Interviewer: A glutamate on a helix stands out at this site on the target, a DUF4279 domain-containing protein.

The target sequence is MNKTKVKVEFVIVGDEFNPGLVTEKLQINPNEYWVKGDDIKGRNIKRKDSCWIIGTEYEESSDINNQIIKVLNKIQDKKSNLCELGEYFNLEYILLIIINIEENEKPAIYFENEVIQFMNDIKGKIDIDLYIF

The starting nanobody is EVQLVESGGGLVQPGRSLTLSCAASGFTVSSSVMGWYRQAPGKQRELVAAIDGPYTLYADSVKGRFTISRDNAKNSIYLQMNSLRPEDTALYYCARISLNGDGKLSVVWGQGTQVTVSS

Modelled complex:
């Protein structure tokens, strides 16, 4: 049977920034990226902004913090670089938490001070997408 | 063929100014992320400045002293270096910055031009 899964992504969004410069500055390869105007596969529409994403895969989880910490560990020493990039390129930072609940097995959902402070320091937001099956 | 040719390096005294130039061929500078890197003896190559459309970005160590610019008609970029310090001594590279299809950094380099700041 299916089990509850969690995926956590750190998403950088901006108008016409180039993901290559983000990769160079952070020294982190993105899991996914696009630039404004790229075609969206299988659709007759184009990307309206540029994006750079790292994250986990969907993982069986009883606590969202198990995935959050994996993402935070990759970027926790990049705070000043993220602030600089955000200033120069007018970027938005989003910690996206995707929860697919199966069999009414809800994970623990809470945020530690470390995550709250990090996202605040880079002027980012936390976004939760919750799907119940 | 993609080529980047740097020029304008030299020996200068501390506090003086120098302008580096980079002529590009085989691609259009105006549609690319371009940058200047430098490598001091015994150190790793580091990004000094980058330009991406209307946006510029600088290393903390050069903010307020260096200015990157672009001339689309000449398909060239420049680095104006003011208030030079001995620690700016390095081989300076012009670069095009992009990602490969797998999301890994791809940087095309020029041959470099030496800047030496010494009394």
């Amino acid at each position: 049977m299916n089990k509850t899964k969690v995926k956590v992504e750190f998403v950088i969004v901006g108008d016409e920034f180039n993901p290559g410069l983000v990769t160079e500055k952070l020294q982190i390869n993105p899991n996914e990226y696009w630039v404004k105007g790229d075609d969206i596969k299988g659709r007759n529409i184009k990307r309206k902004d540029s994006c750079w994403i790292i994250g986990t895969e969907y993982e069986e989880s009883s606590d969202i913090n198990n995935q959050i910490i994996k993402v935070l560990n990759k970027i926790q020493d990049k705070k000043s670089n993220l602030c600089e990039l955000g200033e120069y390129f007018n970027l938005e930072y989003i910690l996206l938490i995707i929860i697919n609940i199966e069999e009414n097995e809800k994970p623990a959902i809470y945020f530690e001070n470390e995550v709250i402070q990090f996202m605040n320091d880079i002027k980012g937001k936390i976004d939760i997408d919750l799907y119940i099956f | 063929e993609v080529q980047l040719v740097e020029s304008g390096g030299g020996l200068v005294q501390p506090g003086r100014s120098l302008t580096l130039s980079c002529a590009a061929s085989g691609f259009t500078v105006s549609s690319s992320v371009m940058g200047w890197y430098r490598q001091a003896p015994g150190k790793q190559r580091e990004l000094v400045a980058a330009i991406d459309g209307p946006y510029t970005l600088y290393a903390d160590s050069v903010k307020g002293r260096f200015t990157i610019s672009r001339d689309n008609a000449k398909n060239s970029i420049y680095l104006q270096m003011n208030s030079l310090r001995p620690e700016d001594t390095a081989l300076y590279y012009c670069a095009r910055i992009s990602l490969n299809g797998d999301g890994k950094l791809s940087v095309v380099w020029g041959q470099g031009t030496q800047v030496t700041v010494s009394s």

How does the binder meet that glutamate?

Designer: Numbering sequentially along each chain, it is target Glu24, and binder Tyr37 hydrogen-bonds to it. The binder's CDR3 loop covers target Gly20, Thr23 and Tyr33, while CDR2 meets target Tyr88 and Phe89. These structures are modelled, and every verdict on binding is a prediction drawn from them, not a measurement.

Interviewer: What happens with glycine 103 to tyrosine in the binder's CDR3?

Designer: The glycine grazes target Thr23, Asn29, Pro30 and Tyr33. The substitution is expected to hurt. The variant has no reliable pose, perhaps because the ring lacks room.

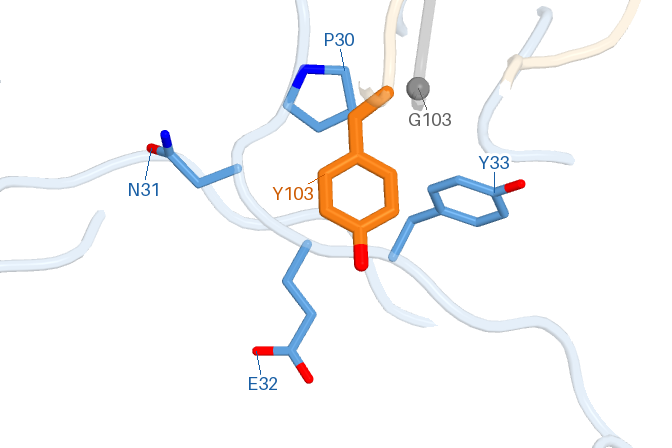
Glycine 103 to tyrosine, with the old residue gray, the new one orange, and target Pro30, Asn31, Glu32 and Tyr33 blue. Here and below, any dashes link polar atoms that lie close in one sampled model; some don't hold up in repeat predictions, and the text doesn't count them.

Interviewer: And threonine 56 to lysine?

Designer: This CDR2 threonine only brushes target Tyr88. With lysine, the modelled interaction gets weaker. The binder's placement becomes uncertain, and that one faint contact doesn't explain why.

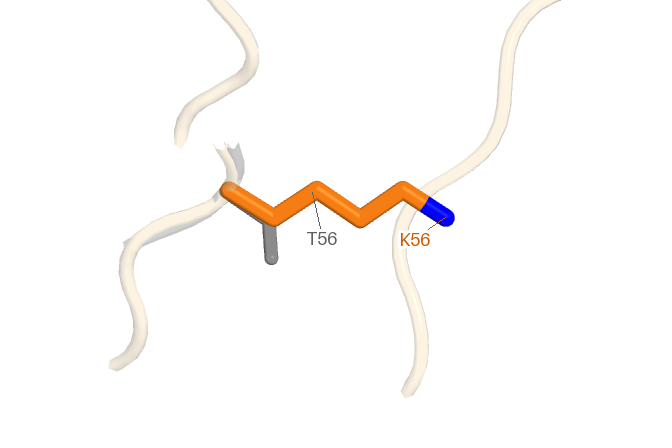
Threonine 56 to lysine, with no target residue near enough to draw.

Interviewer: What about glycine 103 to tryptophan?

Designer: The starting design is still the reference, the best so far, with its glycine skimming target Pro30 and Tyr33. The predicted effect is negative. As with tyrosine, no convincing pose emerges, suggesting that this spot can't take bulk.

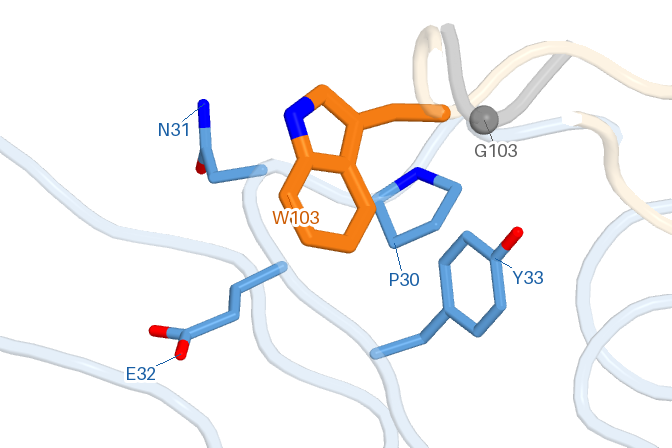
Glycine 103 to tryptophan, beside target Pro30, Asn31, Glu32 and Tyr33.

Interviewer: How does aspartate 52 to histidine fare?

Designer: The aspartate, in CDR2, lightly touches target Phe17, Asn18 and Phe89. This variant is less likely to bind, by the model. It can't be placed with confidence, and the larger ring may crowd those neighbours.

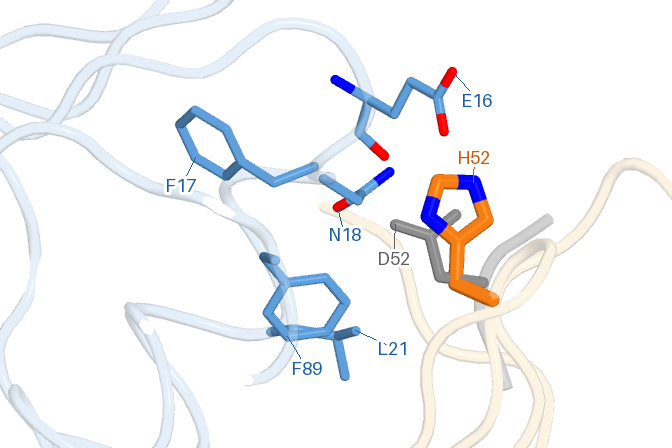
Aspartate 52 to histidine, among target Phe17, Asn18, Leu21 and Phe89.

Interviewer: What about glycine 101 to proline together with lysine 104 to glutamate?

Designer: Both are in CDR3, where the glycine has no consistent contact and the lysine rests against target Asn29. The modelled interface improves, and this variant becomes the reference. Pro101 only grazes target Tyr33, and Glu104 target Asn29, so contacts don't account for the gain. Proline may stiffen the loop, but neither substitution can be credited alone.

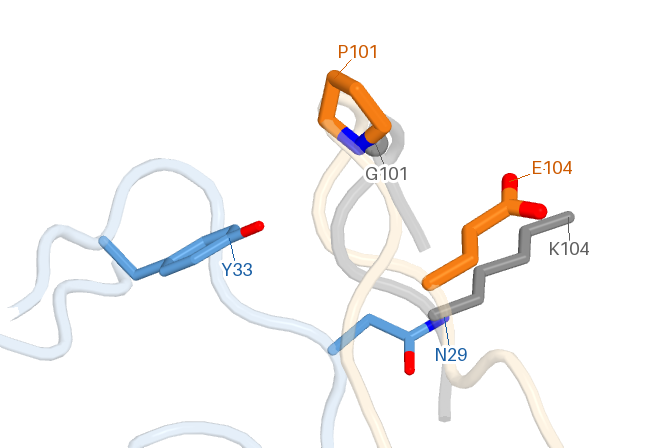
Glycine 101 to proline and lysine 104 to glutamate, with target Asn29 and Tyr33.

Interviewer: And glycine 103 to serine?

Designer: The glycine now brushes target Asn29, Pro30 and Tyr33. The prediction is essentially unchanged, so glycine stays. Serine fits against target Pro30 and Tyr33, and binder Leu57 picks up target Lys25, without evident benefit. A small side chain seems tolerable where aromatic rings are not.

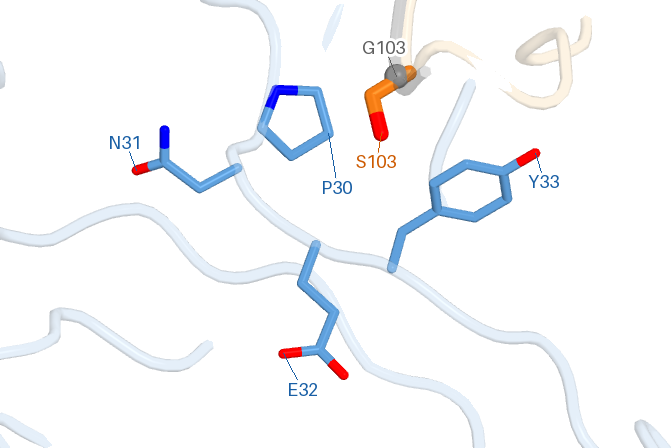
Glycine 103 to serine, beside target Pro30, Asn31, Glu32 and Tyr33.

Interviewer: What does aspartate 52 to serine do?

Designer: Here the aspartate has glancing contacts with target Asn18, Leu21 and Phe89. The predicted effect is neutral, and the reference stands. Serine keeps only a light touch on Asn18, so the charge appears dispensable at this stage, and histidine's problem may be its size.

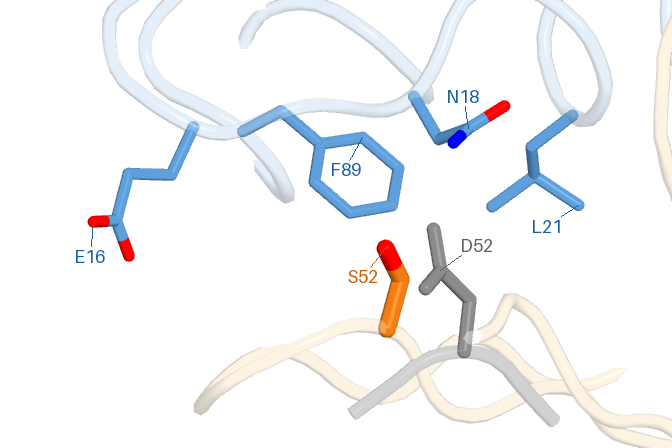
Aspartate 52 to serine, with target Glu16, Asn18, Leu21 and Phe89.

Interviewer: How about leucine 57 to methionine?

Designer: In the reference, this CDR2 leucine leans on target Leu21. The modelled interaction gets stronger, and methionine is carried forward. It retains Leu21 and also reaches target Lys25, Glu84, Leu85, Tyr88 and Phe89. Its flexible, unbranched chain probably follows this largely hydrophobic helical surface better than branched leucine can.

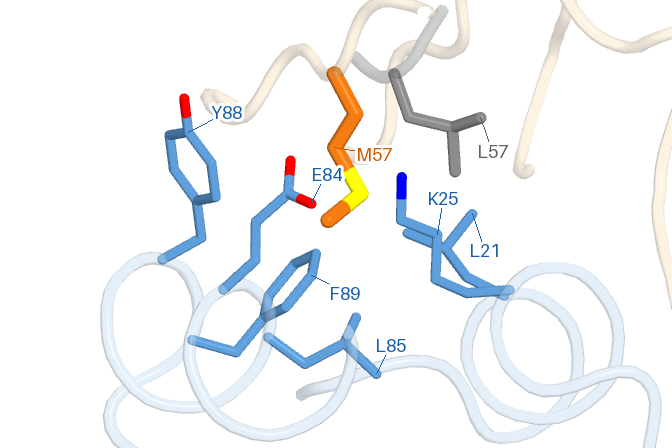
Leucine 57 to methionine, among target Leu21, Lys25, Glu84, Leu85, Tyr88 and Phe89.

Interviewer: And asparagine 100 to aspartate?

Designer: This CDR3 residue makes a backbone hydrogen bond to target Tyr33. The modelled interface holds steady, so the substitution isn't adopted. Aspartate makes the same bond, which plausibly depends little on the side chain.

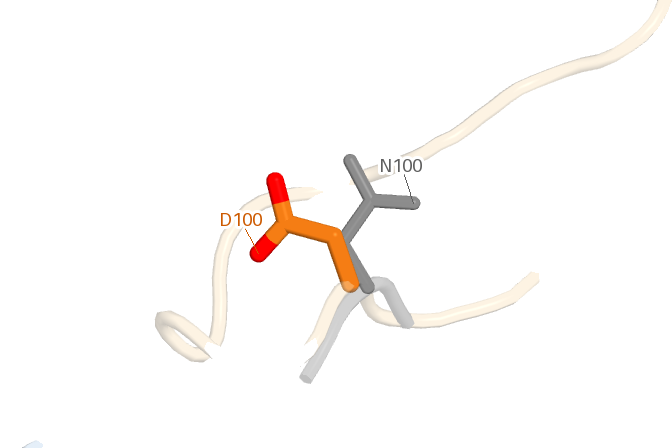
Asparagine 100 to aspartate, with no target residue near enough to draw.

Interviewer: What comes of isoleucine 97 to phenylalanine?

Designer: The isoleucine, in CDR3, just reaches target Gly20 and Glu24. The modelled interface deteriorates, and isoleucine stays. Phenylalanine presses against Glu24, and a large nonpolar ring may be a poor neighbour for that carboxylate. Closer contact need not be better contact.

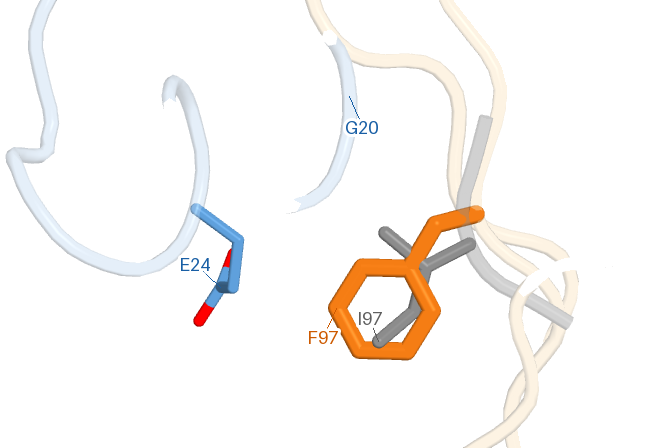
Isoleucine 97 to phenylalanine, near target Gly20 and Glu24.

Interviewer: What about tyrosine 55 to valine, combined with asparagine 100 to aspartate?

Designer: The CDR2 tyrosine lies against target Tyr88 and Phe89, and the asparagine has its backbone bond to target Tyr33. The pair is expected to help, and both join the reference. Each new residue keeps the same partners. Since aspartate alone is neutral, valine is the likelier contributor, perhaps fitting the two rings more compactly, though the substitutions could act together.

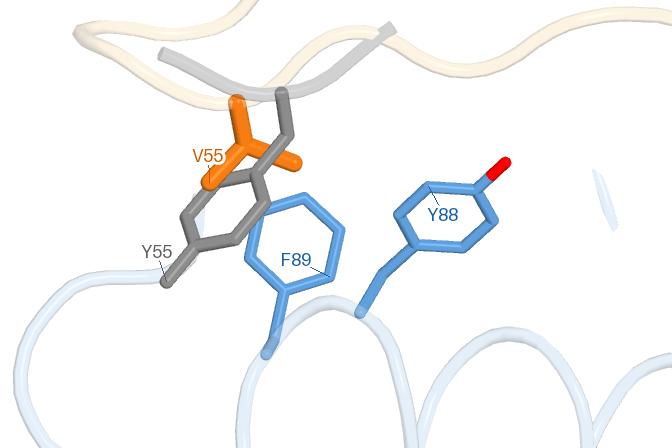
Tyrosine 55 to valine, with target Tyr88 and Phe89.

Interviewer: And the binder's valine 33 to alanine?

Designer: That CDR1 valine sits against target Asn18 and Leu21. The predicted effect is positive, so alanine is kept. It holds both contacts, while binder Ile97 gains target Leu21 and binder Met57 loses target Glu84. The smaller side chain may let the binder settle more snugly around Leu21.

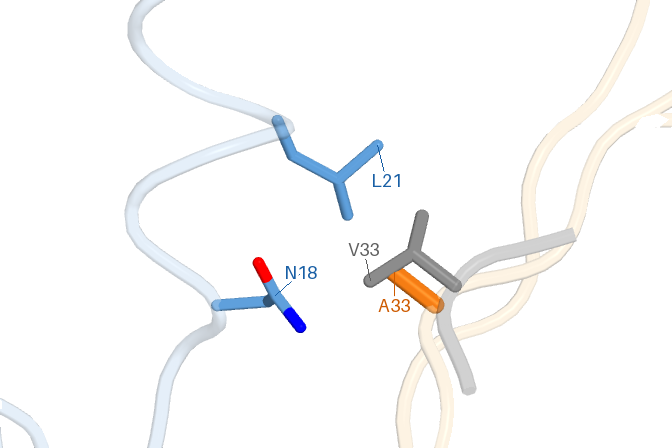
Binder valine 33 to alanine, with target Asn18 and Leu21.

Interviewer: How does leucine 105 to glutamate fare?

Designer: This CDR3 leucine covers target Thr23 and Glu24. By the model, the variant is far less likely to bind, and it is dropped. No dependable pose remains. The likely reason is that it gives up nonpolar packing and puts a negative charge beside that of Glu24.

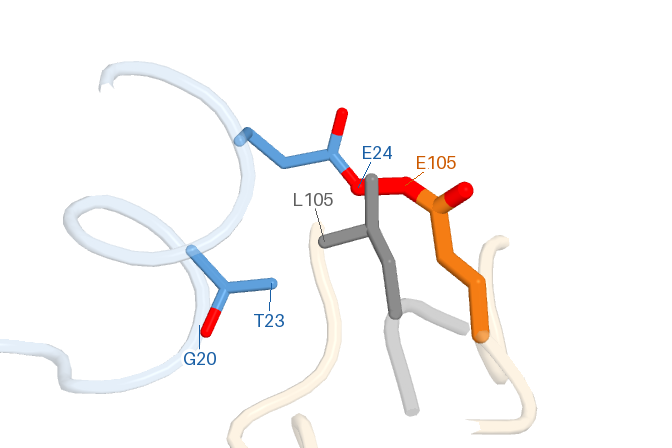
Leucine 105 to glutamate, near target Gly20, Thr23 and Glu24.

Interviewer: What about aspartate 52 to glycine with methionine 57 to tryptophan?

Designer: By now the aspartate hydrogen-bonds to the backbone of target Asn18 and nestles against Asn18, Leu21 and Phe89. The methionine contacts target Lys25, Tyr88 and Phe89. The modelled interaction gets much weaker, so neither substitution is kept. Glycine has no lasting contact, while tryptophan retains methionine's partners. Binder Ala50 gains target Leu21 and binder Pro54 gains target Glu16, but binder Val55 loses target Tyr88. The missing hydrogen bond, the bulky ring or both could be responsible.

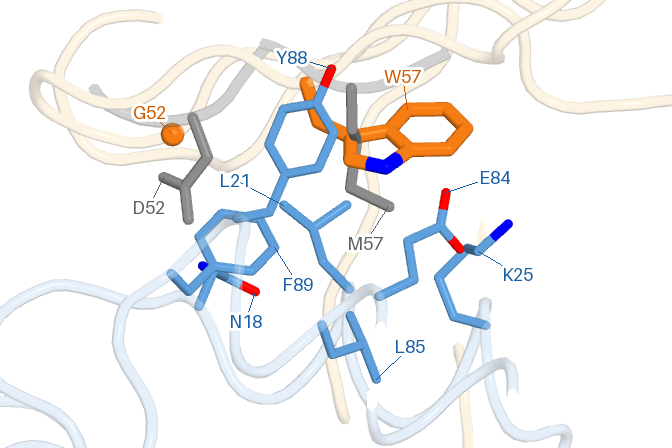
Aspartate 52 to glycine and methionine 57 to tryptophan, with target Asn18, Leu21, Lys25, Tyr88 and Phe89.

Interviewer: And tyrosine 58 to valine with proline 101 to leucine?

Designer: The CDR2 tyrosine skims target Glu84 and Tyr88, and the proline skims target Tyr33. The model finds the variant about as likely to bind, leaving the reference in place. The same faint contacts persist, suggesting that both positions are peripheral.

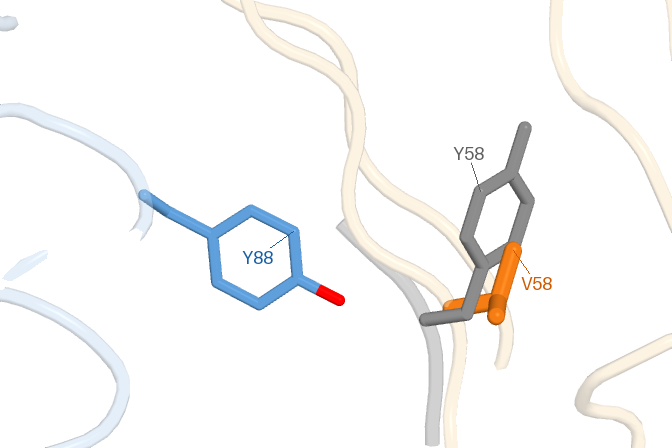
Tyrosine 58 to valine, beside target Tyr88.

Interviewer: What does methionine 57 to glutamine do?

Designer: The methionine still lies across target Lys25, Tyr88 and Phe89. Glutamine is expected to hurt badly, and the binder has no clear placement. The two side chains have similar reach, so the polar amide is probably the trouble, being costly to bury against aromatic rings.

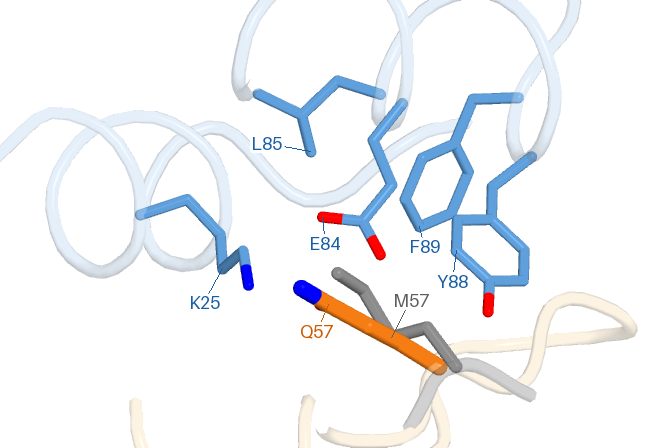
Methionine 57 to glutamine, overlaid on the reference pose, with target Lys25, Glu84, Leu85, Tyr88 and Phe89.

Interviewer: Which design comes out best overall?

Designer: The one carrying Ala33, Val55, Met57, Asp100, Pro101 and Glu104. By the model, it is far more likely to bind than the starting nanobody, and its interface is predicted with confidence.

Its sequence is EVQLVESGGGLVQPGRSLTLSCAASGFTVSSSAMGWYRQAPGKQRELVAAIDGPVTMYADSVKGRFTISRDNAKNSIYLQMNSLRPEDTALYYCARISLDPDGELSVVWGQGTQVTVSS

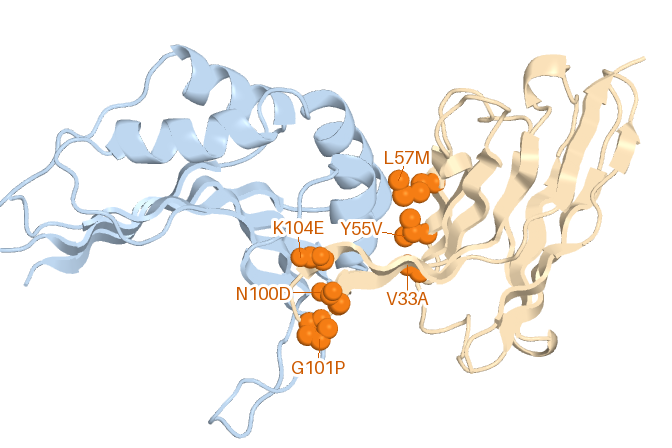
The whole final complex, with the target pale blue, the binder pale orange, and side chains that differ from the start as orange spheres.

Interviewer: So what does this target want from a binder?

Designer: The predictions favor nonpolar side chains of modest size: flexible Met57 and compact Val55 against target Tyr88 and Phe89, and small Ala33 against target Asn18 and Leu21. In CDR3, they favor aliphatic Ile97 over target Gly20 and Leu21, and Leu105 over target Thr23 and Glu24. Binder Leu99, never varied, spans target Pro19, Gly20, Thr23, Pro30 and Tyr33.

Modelled hydrogen bonds link binder Tyr37 to target Glu24, the backbone of binder Leu99 and Asp100 to target Tyr33, and binder Asp52 to the backbone of target Asn18, although serine is tolerated at 52 in an earlier reference.

On the binder, the predictions argue against rings at 52, 97 and 103 and lysine at 56. They weigh most heavily against glutamine at 57, glycine at 52 paired with tryptophan at 57, and glutamate at 105, next to the target's own Glu24.